Side-Chain Edits in a Minibinder Against MobC

The starting design is a 65-residue minibinder that lays two helices against a largely helical surface of MobC, a plasmid mobilization relaxosome protein from Echinicola.

Target sequence: MSNQKKATLKQVESRISMDRYKKLLELLSRSQNATMSSLIRDILSGKEIVCRAHDETFDLLLDRMHAVQMEIHAIGVNINQVTRHFNSLNDPLRKKALVKKLEAQLTKTGSKVDILEKMIKQHFPRW

Starting binder sequence: MDEREEREERREERLARIFIDILKFAKKYIDFVPEFFEDDPEFQEFLDKLRFKYKKKLKSFRKFR

Computed backbone of the complex, before any changes:
Amino acid sequence: MSNQKKATLKQVESRISMDRYKKLLELLSRSQNATMSSLIRDILSGKEIVCRAHDETFDLLLDRMHAVQMEIHAIGVNINQVTRHFNSLNDPLRKKALVKKLEAQLTKTGSKVDILEKMIKQHFPRW
Amino acid sequence: MDEREEREERREERLARIFIDILKFAKKYIDFVPEFFEDDPEFQEFLDKLRFKYKKKLKSFRKFR
Repeated sequence: MSNQKKATLKQVESRISMDRYKKLLELLSRSQNATMSSLIRDILSGKEIVCRAHDETFDLLLDRMHAVQMEIHAIGVNINQVTRHFNSLNDPLRKKALVKKLEAQLTKTGSKVDILEKMIKQHFPRW
Repeated sequence: MDEREEREERREERLARIFIDILKFAKKYIDFVPEFFEDDPEFQEFLDKLRFKYKKKLKSFRKFR
């Protein structure tokens, strides 16, 4: 007799409450599993059920963070360029316009930082 | 510790480092705004509010620095 049995799938049937069945359907709709049978096998095997929305949210947060990093870096370059341009001007109206442009950019960046902070705290509530 | 928990901890550290870098760069550029903008007291007040905002945020994330 060989020391290893061939893999054979056995069918098991049971009845569950409608409330539990609805919860399984909802989980199936969010999971990577294509069928209820596959989902039930993973649950009974103690496997984690991978949900599509979770991975997409992390990737979106990373992309937004990198975009904000680039925006802040560009503002830093702009401050240097504005400083050189500002020192060469004697026109107060153009100087004031440059200051207002910087203020708008800094306000926009600050709002994006606030949104990122809220998203991170929702993802890692212990912060 | 299972692999899922370790992966989530690595994700948390990555996000925190990136966010702290964002805060540091934002504060750096605000702190180095040249002094010739001193004739605009409304702009200076605006900058002071931003400096305080980023300083406060950096303080709350100190454990990842």

The binder's first helix runs from the target's Phe58 and Phe124 past Met65 and Ile72 to Thr83. Its second returns along the target's Val99, Leu106 and Glu117 to Trp127. All structures and outcomes here are computed, so every verdict on binding is a prediction drawn from a modeled interface, not a measurement. Each step edits the parent sequence, meaning the best design so far, and is compared with it.

1. Binder Arg11 to Lys. This first-helix arginine forms a salt bridge with the target's Asp55 and rests on Phe58. The edit is predicted to be neutral, and the parent sequence stands. Lysine keeps both interactions, which suggests that either long, positively charged side chain can serve.

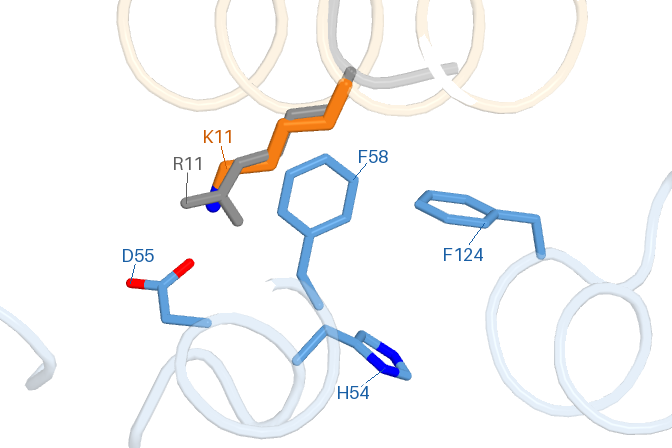
Arg11 to Lys near Asp55 and Phe58, with the old side chain gray, the new one orange and target residues blue. These views use one predicted model apiece and draw its polar contacts as dashes; a bond that most other predictions lack is treated as absent in the text.

2. Binder Glu12 to Leu. The neighboring glutamate lies against the target's Phe124 and Trp127 and makes a hydrogen bond to the latter. The variant scores level with the parent sequence and is set aside. Leucine touches both aromatic residues, and its nonpolar surface may make up for the lost hydrogen bond.

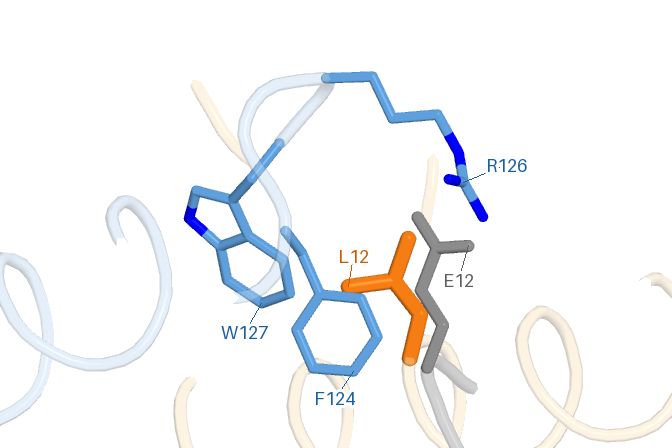
Glu12 to Leu beside the target's Phe124, Arg126 and Trp127.

3. Binder Lys57 to Leu. From the second helix, the lysine pairs with the target's Asp114 and Glu117 and leans on Val113. The predicted effect is negligible, so lysine stays. Leucine touches only Glu117, while binder Glu8 reaches the target's His54 and binder Glu12 pairs with Arg126. Either the lost salt bridges contribute little or these distant gains offset them.

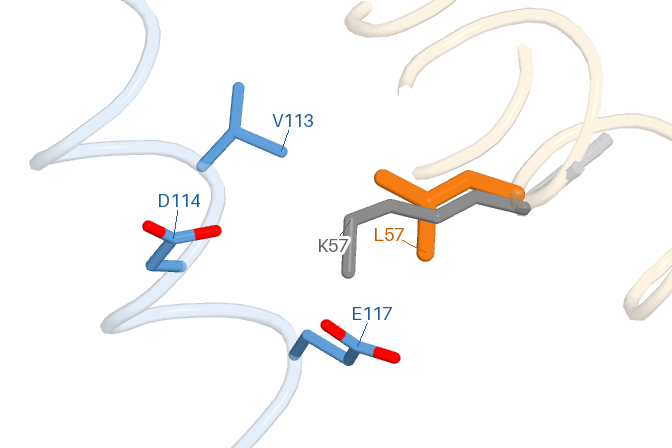
Lys57 to Leu opposite the target's Val113, Asp114 and Glu117.

4. Binder Arg4 to Ala. Near the start of the first helix, the arginine touches the target's Glu48. Shortening it is predicted to be neutral, and the edit is not kept. Alanine makes no lasting contact, so this edge of the interface appears to matter little.

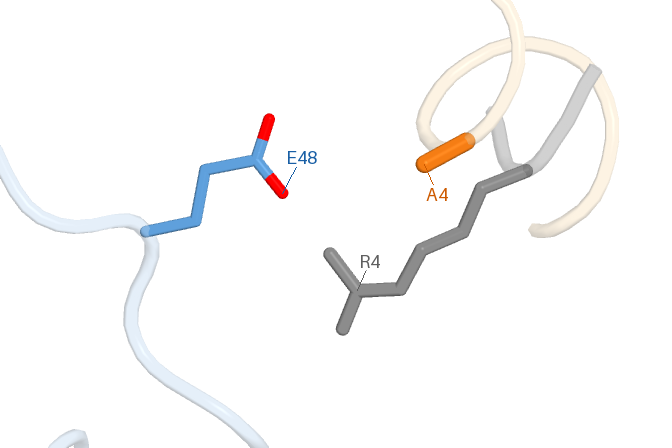
Arg4 to Ala near the target's Glu48.

5. Binder Glu8 to Ile. This first-helix glutamate only grazes the target's Phe124. The variant scores about the same as the parent sequence, which is retained. Isoleucine settles against the target's His54, but binder Glu12 loses its hydrogen bond to Trp127, and the two changes may cancel.

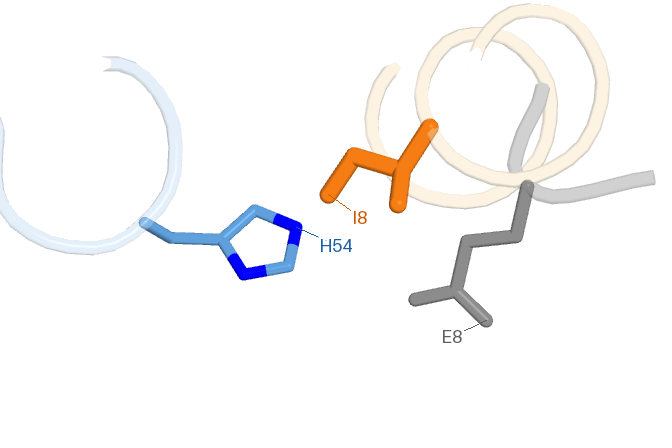
Glu8 to Ile beside the target's His54.

6. Binder Lys57 to Arg. The lysine again starts out against the target's Val113, Asp114 and Glu117. This edit is also predicted to be neutral and is not adopted. Arginine keeps the salt bridges but leaves Val113. Binder Leu15 and Phe19 gain contact with Trp127, while binder Lys53 loses its hydrogen bond to the backbone of Gly110. Since leucine fares similarly, positive charge seems optional at position 57.

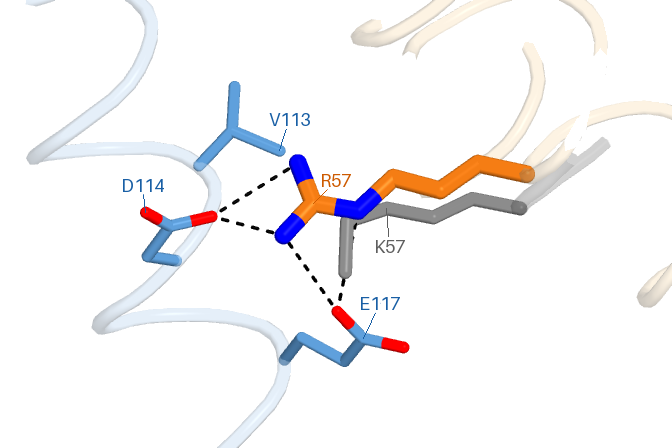
Lys57 to Arg facing the target's Val113, Asp114 and Glu117.

7. Binder Phe36 to Leu. At the end of the first helix, the ring rests on the target's Thr83 and Phe86. The prediction shows no real change, and phenylalanine remains. Leucine merely brushes Phe86 and Asn87, implying that the ring's packing adds little.

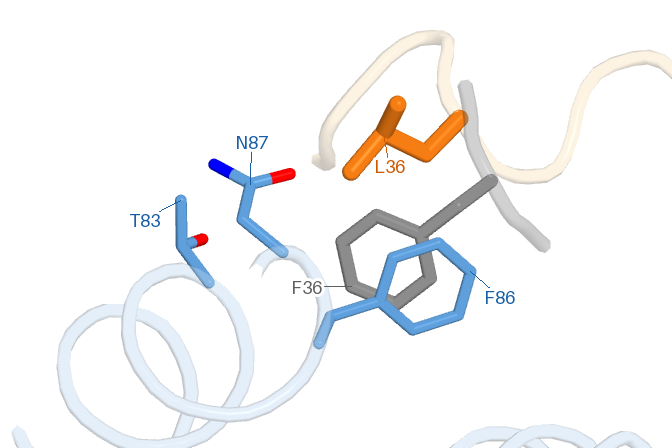
Phe36 to Leu near the target's Thr83, Phe86 and Asn87.

8. Binder Phe61 to Tyr. Late in the second helix, this ring lies against the target's Glu117 and Trp127. The edit is predicted to be beneficial, and the variant becomes the parent sequence. Tyrosine preserves the packing and adds a hydrogen bond to Glu117. A ring that can donate a hydrogen bond plausibly suits a site that is both aromatic and acidic. New contacts of binder Glu12 with Arg126 and binder Phe19 with Trp127 may contribute, although each has also appeared in a neutral variant.

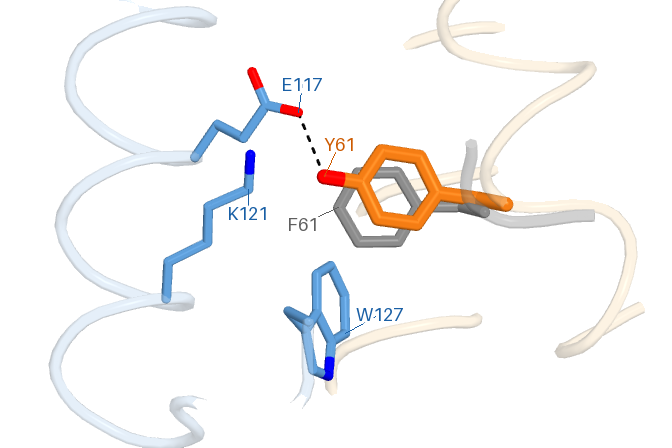
Phe61 to Tyr among the target's Glu117, Lys121 and Trp127.

9. Binder Arg14 to Phe. This first-helix arginine lies along the target's Leu62. The variant scores on a par with the parent sequence and is dropped. Phenylalanine also touches Leu62, while binder Glu8 loses contact with Phe124. The arginine's hydrocarbon stem may already supply what this leucine needs.

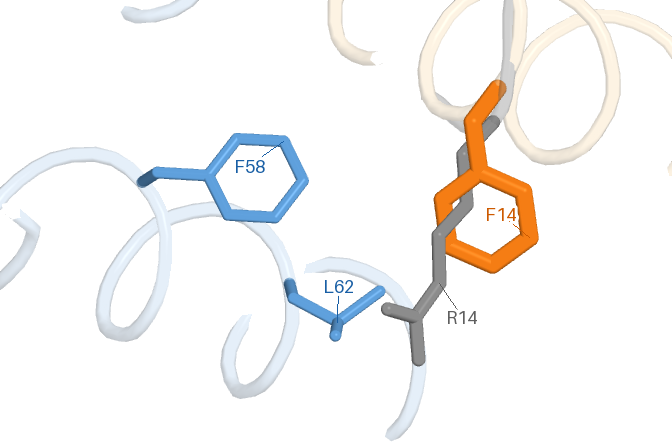
Arg14 to Phe beside the target's Phe58 and Leu62.

10. Binder Tyr61 to His. The tyrosine packs against the target's Glu117 and Trp127 and donates a hydrogen bond to Glu117. The predicted effect is neutral, so tyrosine is carried forward. Histidine reproduces these interactions, though binder Glu8 leaves Phe124 and binder Glu12 loses its hydrogen bond to Trp127. The result supports the inference that a ring bearing a donor suits position 61.

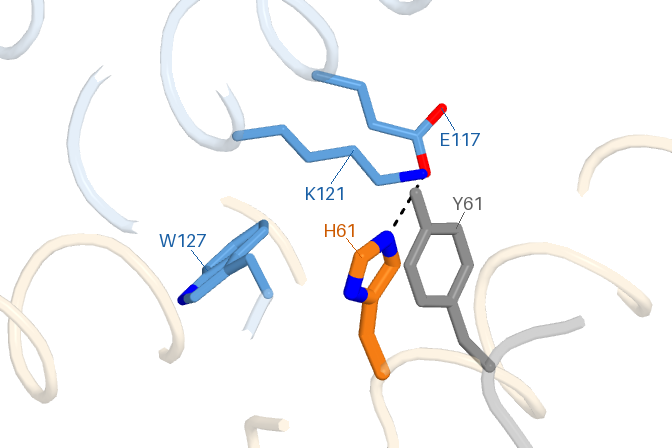
Tyr61 to His among the target's Glu117, Lys121 and Trp127.

11. Binder Tyr29 to Ile. This first-helix tyrosine covers the target's Ile72, Gly76 and Ile79. The edit is predicted to be neutral, leaving the parent sequence unchanged. Isoleucine covers the same residues, and binder Phe25 gains contact with Ile72 as binder Glu8 leaves Phe124. Nonpolar bulk appears sufficient on this patch, with or without a ring.

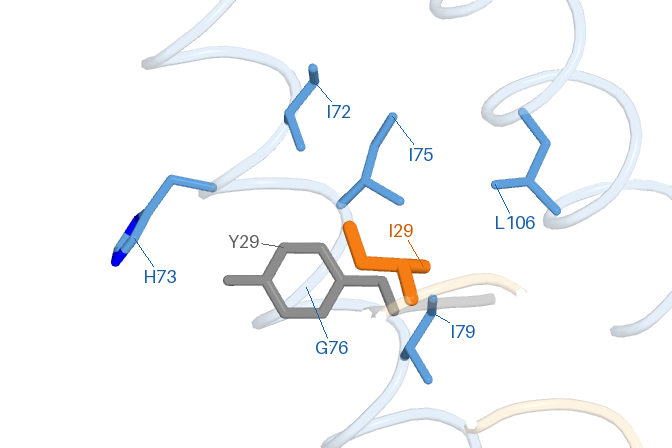
Tyr29 to Ile over the target surface that includes Ile72, Gly76 and Ile79.

12. Binder Phe36 to Pro. In the current parent sequence, the phenylalanine touches the target's Thr83. The variant scores much the same and is not retained. Proline sits against Thr83, Phe86 and Asn87, and binder Glu42 forms a salt bridge with Lys96. Proline often disrupts helices, but it is probably tolerated here because the helix is ending.

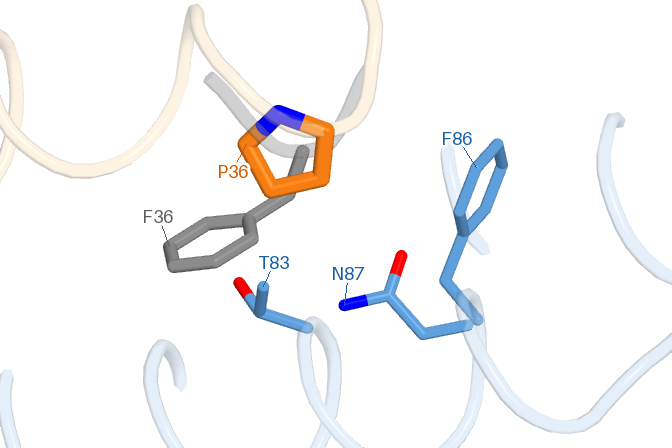
Phe36 to Pro near the target's Thr83, Phe86 and Asn87, with the old binder laid onto the new pose.

13. Binder Leu15 to Val. This first-helix leucine sits in a hydrophobic pocket formed by the target's Phe58, Leu61, Leu62, Met65 and Phe124. The predicted effect is positive, and the variant, which also carries Tyr61, becomes the parent sequence. Valine gives up Leu62, keeps the other contacts and gains Ile120, while binder Arg11 now reaches Phe124. The shorter side chain may let the helix settle more snugly into the pocket.

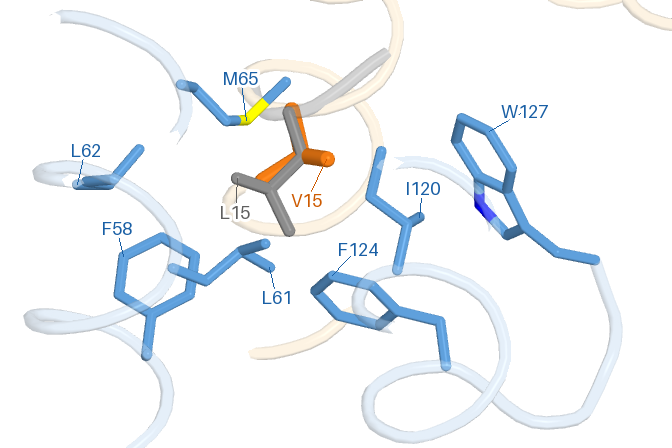
Leu15 to Val amid the target's Phe58, Leu61, Leu62, Met65, Ile120 and Phe124.

14. Binder Leu50 to Glu. Midway along the second helix, the leucine meets the target's Leu106. The edit is predicted to be strongly deleterious and is rejected. The variant cannot be placed reliably on the target, so its contacts are unknown. A likely cause is the cost of burying a charge against a nonpolar partner, which might also disturb the binder's own fold.

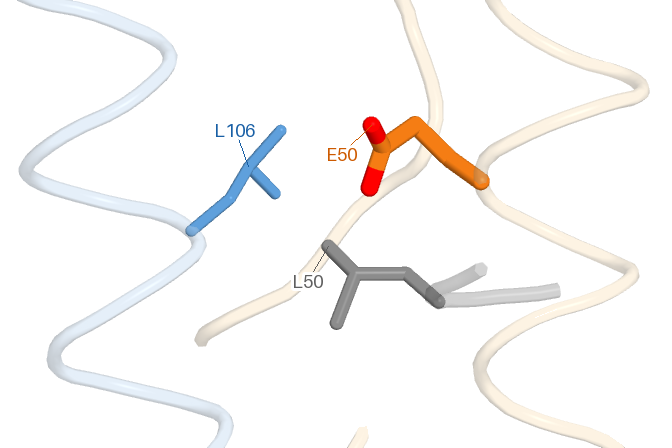
Leu50 to Glu beside the target's Leu106, with the variant laid onto the parent's pose.

15. Binder Glu12 to Leu, now alongside Val15 and Tyr61. The glutamate still touches the target's Phe124 and Trp127 and hydrogen-bonds to Trp127. Once more the prediction is neutral, and glutamate stays. Leucine retains the packing without the hydrogen bond, while binder Ile18, Ile22 and Val33 lose contact with Gln69, Ile72 and Ile79, respectively. That hydrogen bond seems dispensable in both backgrounds.

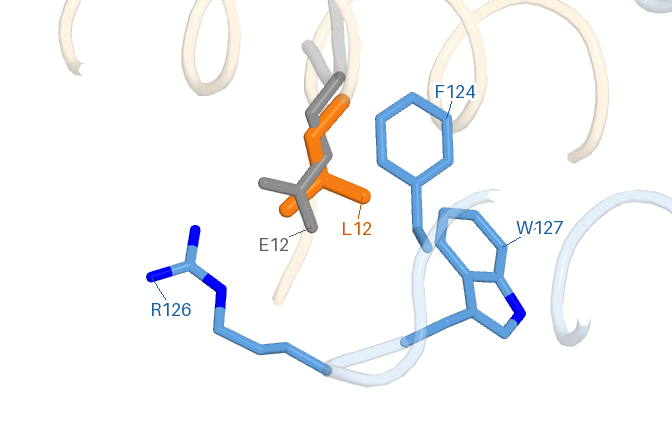
Glu12 to Leu in the newer parent, beside the target's Phe124, Arg126 and Trp127.

16. Binder Phe32 to Tyr. This first-helix ring only skims the target's Ile79. The variant scores level with the parent sequence and is passed over. Tyrosine finds no stable partner on the target, so, unlike at position 61, the added hydroxyl appears to have little to offer. Elsewhere, binder Phe25 gains His73 and binder Tyr54 bonds to the backbone of Gly110, while the contacts lost in step 15 by Ile18, Ile22 and Val33 lapse again.

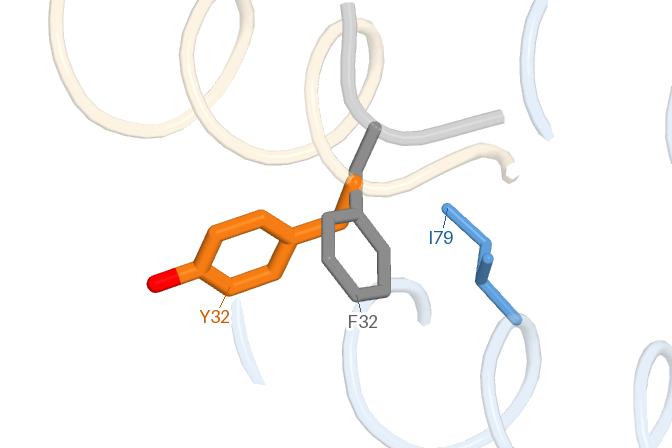
Phe32 to Tyr near the target's Ile79.

17. Binder Ile22 to Asn. In the middle of the first helix, the isoleucine nestles against the target's Val68, Gln69 and Ile72. The variant scores far below the parent sequence and is discarded. Modeling yields no trustworthy bound arrangement. Asparagine probably leaves a polar amide poorly satisfied on a mostly nonpolar surface, and it is also a weaker helix former.

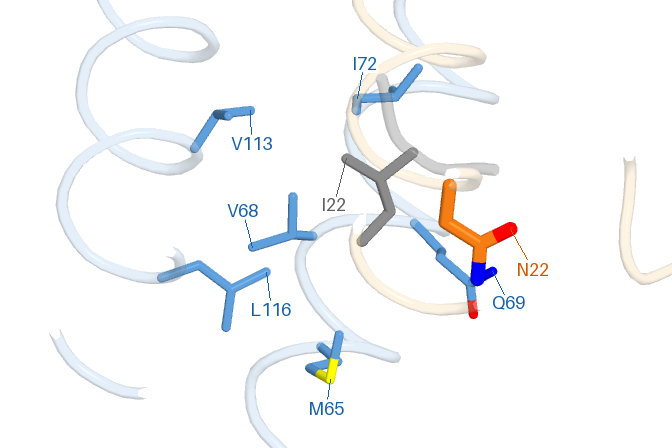
Ile22 to Asn near the target's Val68, Gln69 and Ile72, with the variant laid onto the parent's pose.

18. Binder Phe64 to His. At the end of the second helix, the phenylalanine rests on the target's Trp127. The edit is predicted to be neutral, so the parent sequence is kept. Histidine holds no consistent contact, and binder Ile18 and Ile22 lose touch with Gln69 and Ile72. Packing from this terminal position appears expendable.

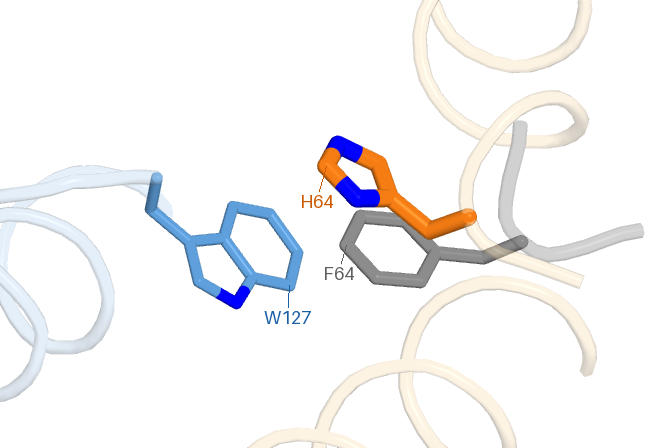
Phe64 to His beside the target's Trp127.

The best design is that of step 13, carrying Phe61 to Tyr and Leu15 to Val. It scores above the starting design, and its interface is predicted with confidence.

Final binder sequence: MDEREEREERREERVARIFIDILKFAKKYIDFVPEFFEDDPEFQEFLDKLRFKYKKKLKSYRKFR

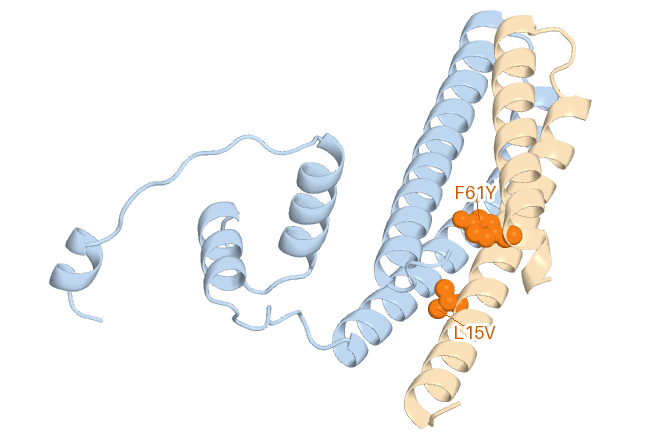
The final complex, with the target pale blue, the binder pale orange and the side chains that differ from the start as orange spheres.

Against this target, the predictions favor a hydrophobic core with polar contacts at its margins. Binder position 22 calls for a nonpolar side chain against the target's Val68 and Ile72, as does position 50 against Leu106. At position 15, compact valine is preferred to leucine in the pocket between Phe58 and Phe124. Position 61 is best served by a ring that can lie on Trp127 and hydrogen-bond to Glu117, with tyrosine and histidine comparable. Binder Phe19, Phe37, Phe43 and Phe46 also pack against the target, although no step tests their importance.

Binder positions 4, 8, 11, 12, 14, 29, 32, 36, 57 and 64 accept the replacements tried without predicted gain, and an extra contact alone is no assurance of improvement. What the predictions most clearly advise against is polarity in the hydrophobic core, such as asparagine at position 22 or glutamate at position 50.